Shaping a nanobody to fit a Streptomyces anti-sigma factor antagonist

How does a binder hold on to a surface made mostly of helices? Their backbone groups are largely occupied in hydrogen bonds with one another, so much of what is on offer is side chains, which at this site mix leucine, valine and isoleucine with serine, threonine, asparagine and arginine. A binder has to cover the greasy parts without leaving polar groups buried and unpaired. The target is an anti-sigma factor antagonist from Streptomyces, possibly one domain of it, and the binder is a nanobody with three binding loops, CDR1 to CDR3.

Target sequence: MDREAVGTADLGRLRVEVRQVGHTAVFTPSGELDHHTADVLAEPLGAAVDAGVTRLVIDCANLAFCDSTGLNVLLGARLRVEAIGGAVHLAAMRPTVARVFEITGAEAVFTLHDTLDQALQE

Starting nanobody: EVQLVESGGGLVQAGGSLRLSCAASGSTDDLFVSRWYRQAPGKQRELVASIFLNGIANYVDSVKGRFTISRDNAENTLYLQMNSLKPEDTAVYYCWDIDLYDLDKSYWGQGTQVTVSS

A model of the two together, with the target as the first chain:
Amino acid sequence: MDREAVGTADLGRLRVEVRQVGHTAVFTPSGELDHHTADVLAEPLGAAVDAGVTRLVIDCANLAFCDSTGLNVLLGARLRVEAIGGAVHLAAMRPTVARVFEITGAEAVFTLHDTLDQALQE
Amino acid sequence: EVQLVESGGGLVQAGGSLRLSCAASGSTDDLFVSRWYRQAPGKQRELVASIFLNGIANYVDSVKGRFTISRDNAENTLYLQMNSLKPEDTAVYYCWDIDLYDLDKSYWGQGTQVTVSS
């Protein structure tokens, strides 16, 4: 329901734009991916996989923050899409988010690209 | 806090198998990524395998196809099944975990010796 709480919404708010490019679904999160916002990204990712989309690209250029809960959303999407023969690609991560991936070793289980254009070329 | 205790090391002939265990106790509900590392005499400690809570695992090339990392969440125990062992696998093996909510908090076991004789 409605929880337009002032202050907390500003700090934990995440917006996700979704578009289809050929056989690829592109997700562009803006803001912070954490415990409070996890479903904002998880739901459209799941919906795309349920619809049979096998190439998921996440444009991380505007992703300001990602903690381990947010990383779990991405790991879950990888598991689901690989079960149908697909893959998750991540593009343009900022250094602060990239550090979370490095600490946890997640960079070894995703395909990472410096730019969105590179992720879309495959 | 979390305490990690490795077991299952020992002396084994080349081509043999061992299964290492790492029992976790304490505040284990907060663990996120588990890993095995190893350190051979005179060498730096190196990553062997990692596993996330959802079962996604990764391995260094030298052990792919021979080693399997797994985790029993009900028993809070991390495993490393090591098959087709080679003398080059001789090392002290360490388990490692990291806190789900504070990625600056990590935990190490004290290690278990694996010796592979030719």

Residues are numbered sequentially along each chain, not by an antibody scheme. Nothing here is measured: the structures are predictions, and every effect on binding is a computed judgment of the modelled interface. Each design makes one replacement in the best design so far and is compared with it.

What happens with threonine in place of Tyr101, a nanobody CDR3 residue that only grazes the target's Ser68? The replacement is predicted to be highly damaging, and the model cannot place the nanobody with confidence. So faint a contact does not explain this, though the tyrosine may help support its own loop.

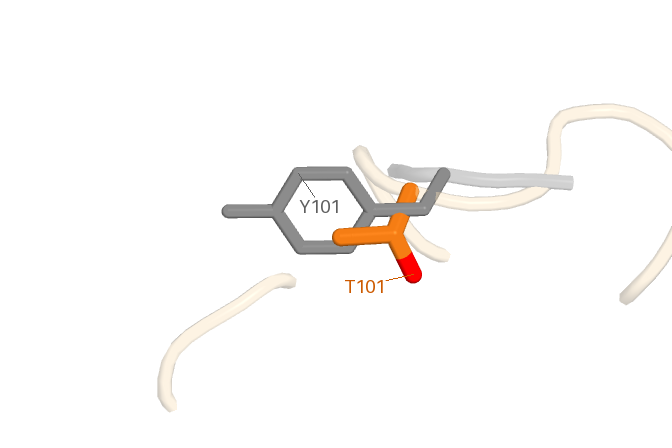
Threonine in place of Tyr101, with no target residue near enough to draw; close-ups show the old side chain in gray, the new in orange and target residues in blue. Dashes in these pictures mark polar contacts in a single prediction; the text goes by what most predictions agree on, which may be fewer bonds.

In the nanobody's CDR2, Phe52 rests against the target's Leu75, Thr104 and Ala106. How does leucine fare in its place? This design is predicted to bind far more weakly, and no reliable pose emerges. Leucine is also hydrophobic, so the likely loss is the ring's broad, flat surface.

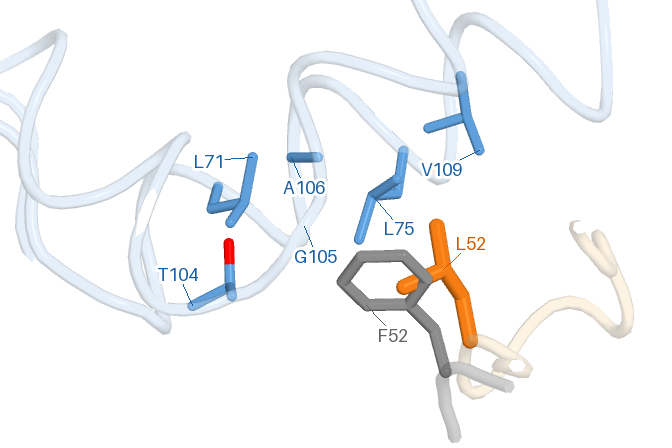
Leucine in place of Phe52, laid onto the earlier pose, with target Leu71, Leu75, Thr104, Gly105, Ala106 and Val109.

And phenylalanine in place of Ile56, the CDR2 residue that lies against the target's Leu75, Arg78, Leu79 and Val109? That is computed to be strongly unfavorable, leaving the binding arrangement uncertain. A rigid ring may not fit the space that suits a compact, branched side chain.

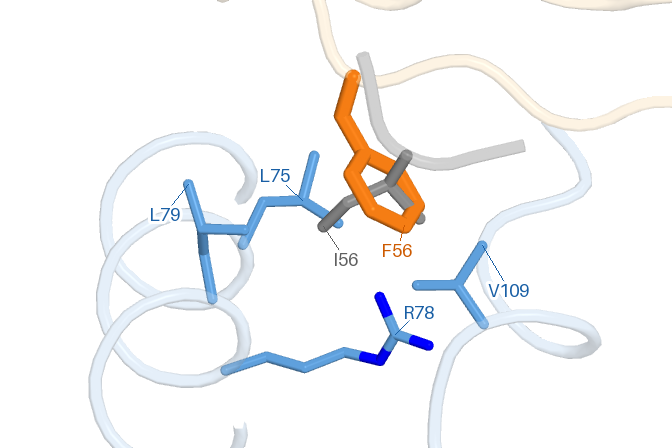
Phenylalanine in place of Ile56, near target Leu75, Arg78, Leu79 and Val109.

The nanobody's Leu103, in CDR3, meets the target's Val100, Ile103 and Thr104. What does glycine do in its place? It is predicted to weaken binding greatly, and the model settles on no dependable complex. Removing the side chain probably uncovers this hydrophobic patch and may also loosen the loop.

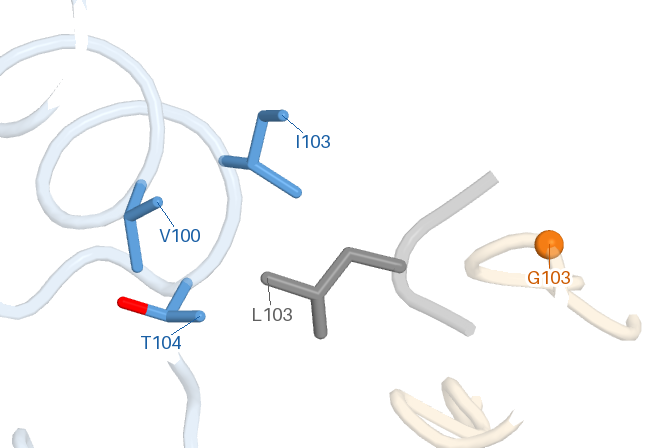
Glycine in place of Leu103, laid onto the earlier pose, with target Val100, Ile103 and Thr104.

What about asparagine in place of the nanobody's Arg35, which hydrogen-bonds to the target backbone at Ile103 and Thr104? The replacement is predicted to be very harmful, with no trustworthy pose. Those target residues end a helix, where carbonyl oxygens are typically free and welcome a positive donor. Asparagine can donate hydrogen bonds too, but it is neutral and probably too short.

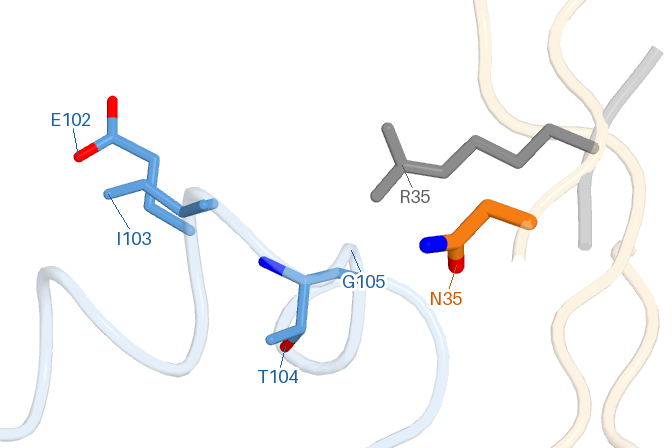
Asparagine in place of Arg35, near target Glu102, Ile103, Thr104 and Gly105.

How does the same backbone site respond to phenylalanine in place of Arg35? Binding is again predicted to be much weaker, and the pose is unresolved. The ring supplies bulk but no donor. Taken together, the two replacements suggest that this position needs both reach and hydrogen bonding.

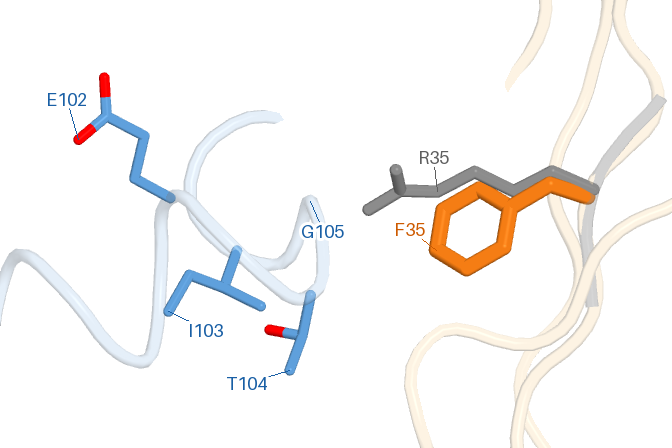
Phenylalanine in place of Arg35, laid onto the earlier pose, with target Glu102, Ile103, Thr104 and Gly105.

Ile98, in the nanobody's CDR3, just brushes the target's Ile103. What comes of putting leucine there? This replacement is predicted to strengthen binding, and it is carried forward in a new best design so far. Leu98 sits against both Ile103 and Thr104. The two amino acids have the same atoms, but leucine branches farther from the backbone, which plausibly puts its methyl groups within reach of the target.

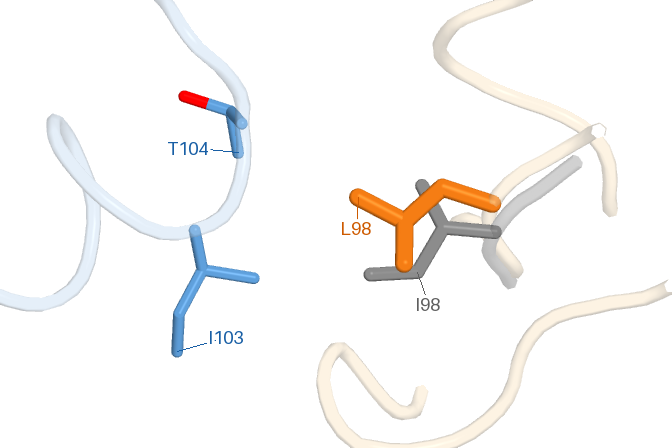
Leucine in place of Ile98, near target Ile103 and Thr104.

What follows from isoleucine in place of Phe32, a CDR1 residue that now spans the target's Ser68, Leu71, Asn72, Leu75 and Thr104? The change is computed to be very unfavorable, and the model loses confidence in the complex. Phe32 bridges two target helices, and a smaller branched side chain probably cannot cover that gap.

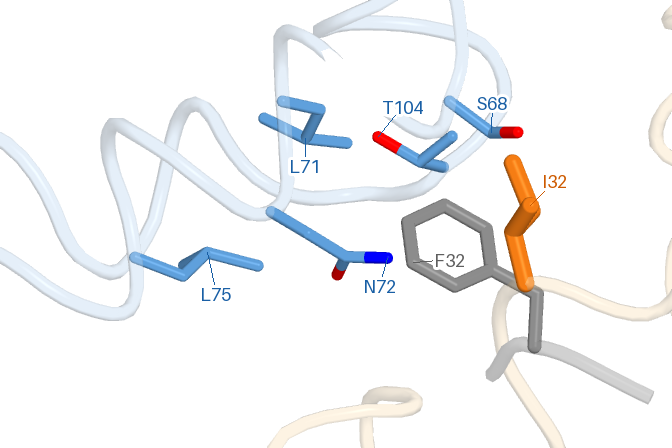
Isoleucine in place of Phe32, near target Ser68, Leu71, Asn72, Leu75 and Thr104.

In the best design so far, the nanobody's Asn54, in CDR2, hydrogen-bonds to the backbone of the target's Leu75. What if alanine takes its place? The design is predicted to bind more weakly. Ala54 makes only glancing contact with Leu75 and Leu79, and the nanobody's Leu98 loses its contact with the target's Ile103. Alanine seems to give up the hydrogen bond while offering too little in exchange.

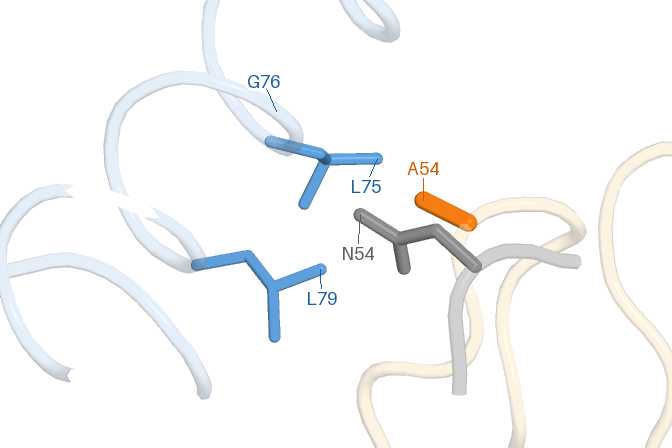
Alanine in place of Asn54, near target Leu75, Gly76 and Leu79.

The nanobody's Leu100, in CDR3, forms a backbone hydrogen bond with the target's Ser68. How does phenylalanine do in its place? It is predicted to be advantageous, so Phe100 joins Leu98 in the best design so far. The hydrogen bond survives, and the new residue also lies against Ser68 and Thr69. The ring probably helps by adding contact surface, which even small polar residues can offer through their carbon atoms.

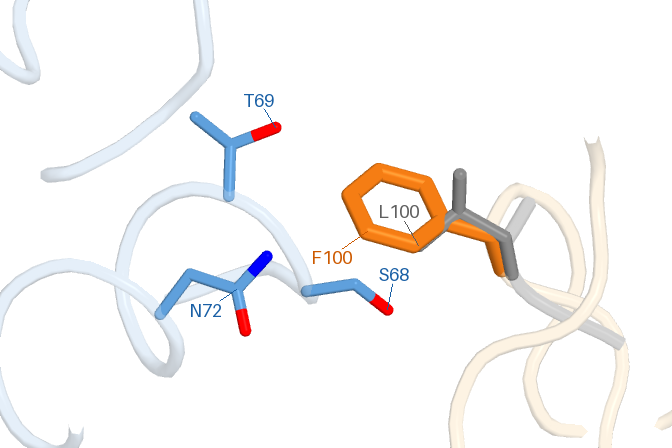
Phenylalanine in place of Leu100, near target Ser68, Thr69 and Asn72.

What is the effect of lysine in place of the nanobody's Phe32, which in this design touches the target's Ser68, Leu71, Leu75 and Thr104? It is predicted to be severely damaging, and no convincing pose is found. Lysine has length, but it would bring a charge among leucines. Like isoleucine, it also lacks the flat ring that this spot appears to prefer.

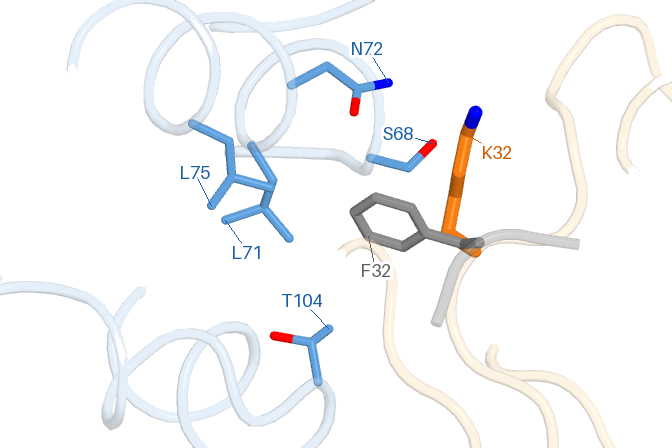
Lysine in place of Phe32, near target Ser68, Leu71, Asn72, Leu75 and Thr104.

The nanobody's Ile56 still touches the target's Leu75, Arg78, Leu79 and Val109. What would glutamate do there? It is predicted to weaken binding sharply. Glu56 does form a salt bridge with Arg78, but the hydrophobic contacts disappear, as does the hydrogen bond from the nanobody's Asn54 to Leu75. The ion pair apparently cannot repay those losses. With phenylalanine also faring poorly, the position seems to need both nonpolar character and a particular shape.

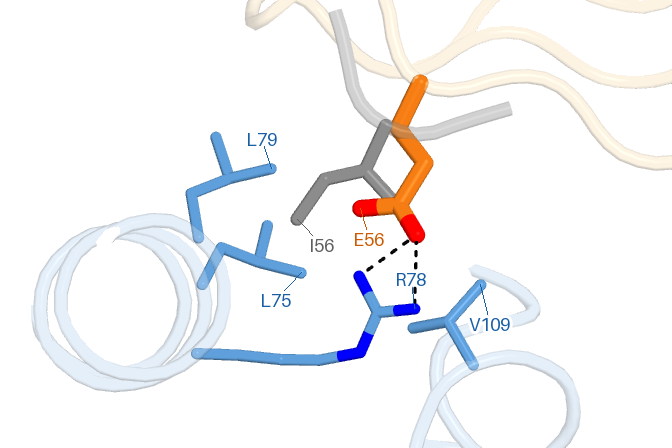
Glutamate in place of Ile56, near target Leu75, Arg78, Leu79 and Val109.

How about glycine in place of the nanobody's Leu98, which rests on the target's Ile103 and Thr104? This is computed to be deeply unfavorable, and the model cannot say where the nanobody sits. The missing side chain likely leaves a hollow in the interface and a floppier CDR3.

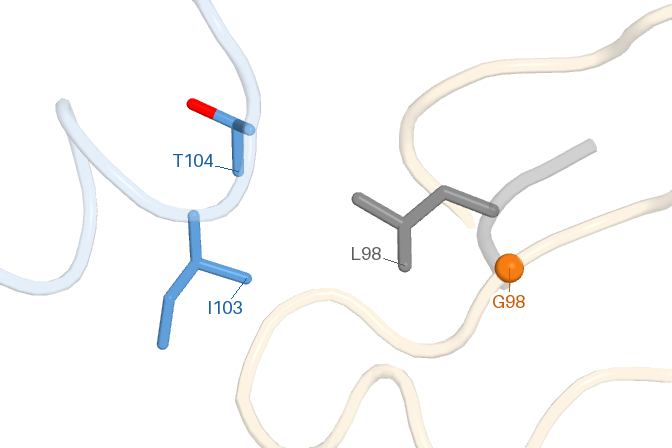
Glycine in place of Leu98, near target Ile103 and Thr104.

The nanobody's Leu103 now contacts the target's Val100 and Thr104. What changes with asparagine in its place? The design is predicted to bind much more weakly. Asn103 keeps no consistent contact with the target, and the nanobody's Val33 no longer meets Thr104. Asparagine resembles leucine in outline, so its polarity is the likely problem: the amide gains little by leaving water for this patch.

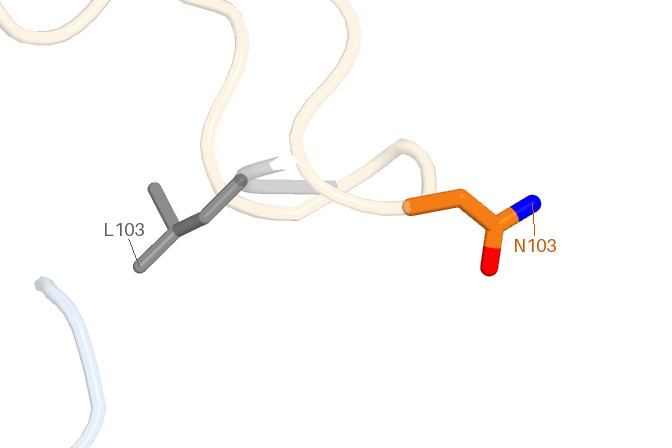
Asparagine in place of Leu103, with the old binder laid onto the new pose and no target residue near enough to draw.

What does histidine offer in place of the nanobody's Leu98, the partner of the target's Ile103 and Thr104? It is predicted to be very harmful. His98 only skims Ile103, and the nanobody's Val33 loses its contact with Thr104. A salt bridge appears between the nanobody's Asp104 and the target's Arg99, but does not make up the difference. A flat, polar ring seems a poor match for the space leucine fills.

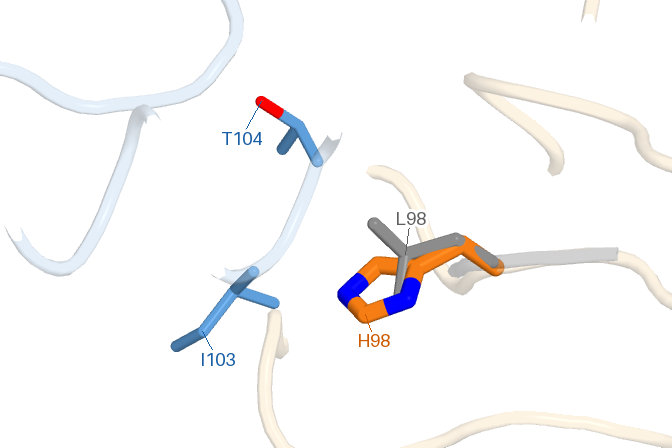
Histidine in place of Leu98, near target Ile103 and Thr104.

In the best design so far, the nanobody's Phe52 covers the target's Leu75, Thr104, Ala106 and Val109. How does isoleucine perform there? A large loss of binding is predicted, with no credible pose. Leucine and isoleucine branch differently yet fare alike, which points to the size and flatness of the aromatic ring.

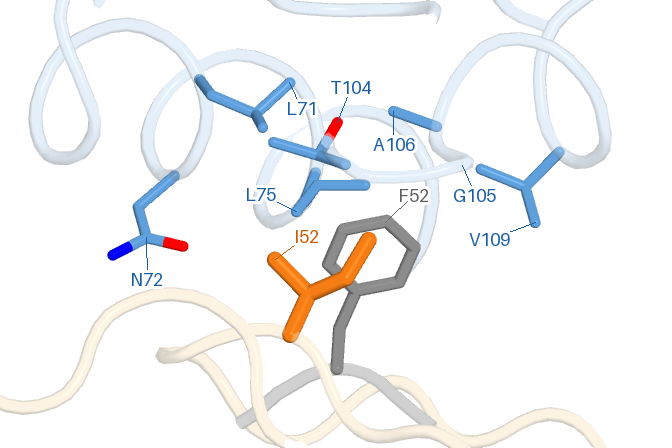
Isoleucine in place of Phe52, near target Leu71, Asn72, Leu75, Thr104, Gly105, Ala106 and Val109.

What results from serine in place of the nanobody's Leu103, next to the target's Val100 and Thr104? The replacement is predicted to be highly damaging, and the placement of the nanobody becomes doubtful. Serine is small and polar. Along with glycine and asparagine, it suggests that this position needs a substantial nonpolar side chain.

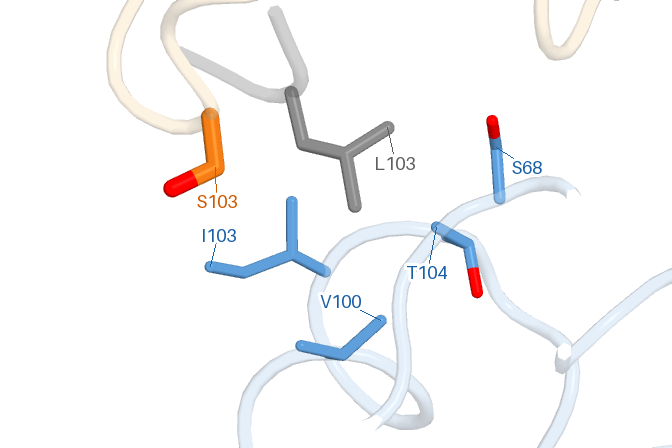
Serine in place of Leu103, near target Ser68, Val100, Ile103 and Thr104.

And leucine in place of the nanobody's Asn54, with its hydrogen bond to the target's Leu75 backbone? This is predicted to be tolerated, with about the same binding, so the best design so far keeps asparagine. Leu54 cannot make that bond but nestles against Asn72, Leu75 and Leu79. The added packing seems to compensate in a way that alanine's lone methyl group does not.

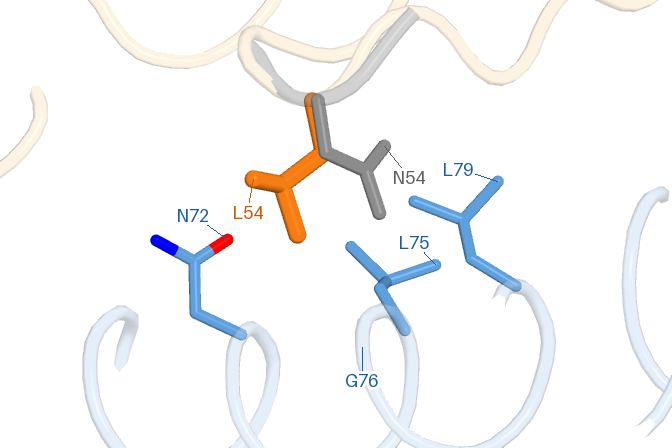
Leucine in place of Asn54, near target Asn72, Leu75, Gly76 and Leu79.

What happens with alanine in place of the nanobody's Leu98, against the target's Ile103 and Thr104? It is computed to be strongly unfavorable, and no firm pose results. Alanine is nonpolar and less flexible than glycine, so the likely shortcoming is reach. Of the residues tried here, leucine appears to combine length, shape and hydrophobicity best.

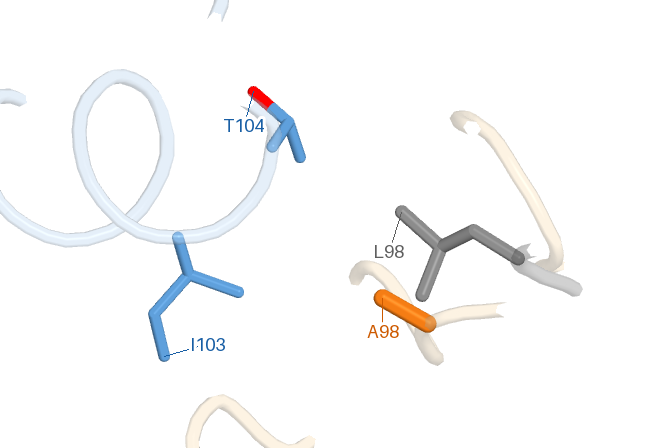
Alanine in place of Leu98, near target Ile103 and Thr104.

The best design overall carries leucine in place of Ile98 and phenylalanine in place of Leu100. It is predicted to bind far more tightly than the starting nanobody, and its interface is modelled with confidence.

Final nanobody: EVQLVESGGGLVQAGGSLRLSCAASGSTDDLFVSRWYRQAPGKQRELVASIFLNGIANYVDSVKGRFTISRDNAENTLYLQMNSLKPEDTAVYYCWDLDFYDLDKSYWGQGTQVTVSS

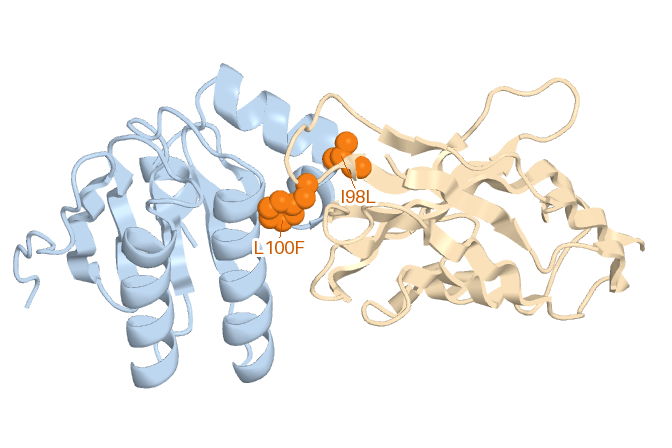
The whole final complex, with the target in pale blue, the nanobody in pale orange and the side chains that differ from the start as orange spheres.

So what does this target want from a binder? The predictions favor close nonpolar cover for the surface around its Leu75 and Thr104. On the nanobody, that means aromatic rings at positions 32 and 52, isoleucine at 56 against the target's Leu75, Arg78, Leu79 and Val109, and leucines at 98 and 103 over its Val100, Ile103 and Thr104. They also favor arginine at nanobody position 35 to bond with the backbone at the helix end, and phenylalanine at 100 to add contact with the target's Ser68 and Thr69. Position 54 accepts either asparagine's hydrogen bond or leucine's packing, and Tyr101 is worth keeping although its contacts do not show why.

The predictions count against shrinking these side chains, enlarging Ile56 to a ring, or putting polar and charged groups into the hydrophobic contacts, even when a salt bridge comes with the change. Both computed gains come from nonpolar replacements in CDR3 that add contact where the original side chain made little.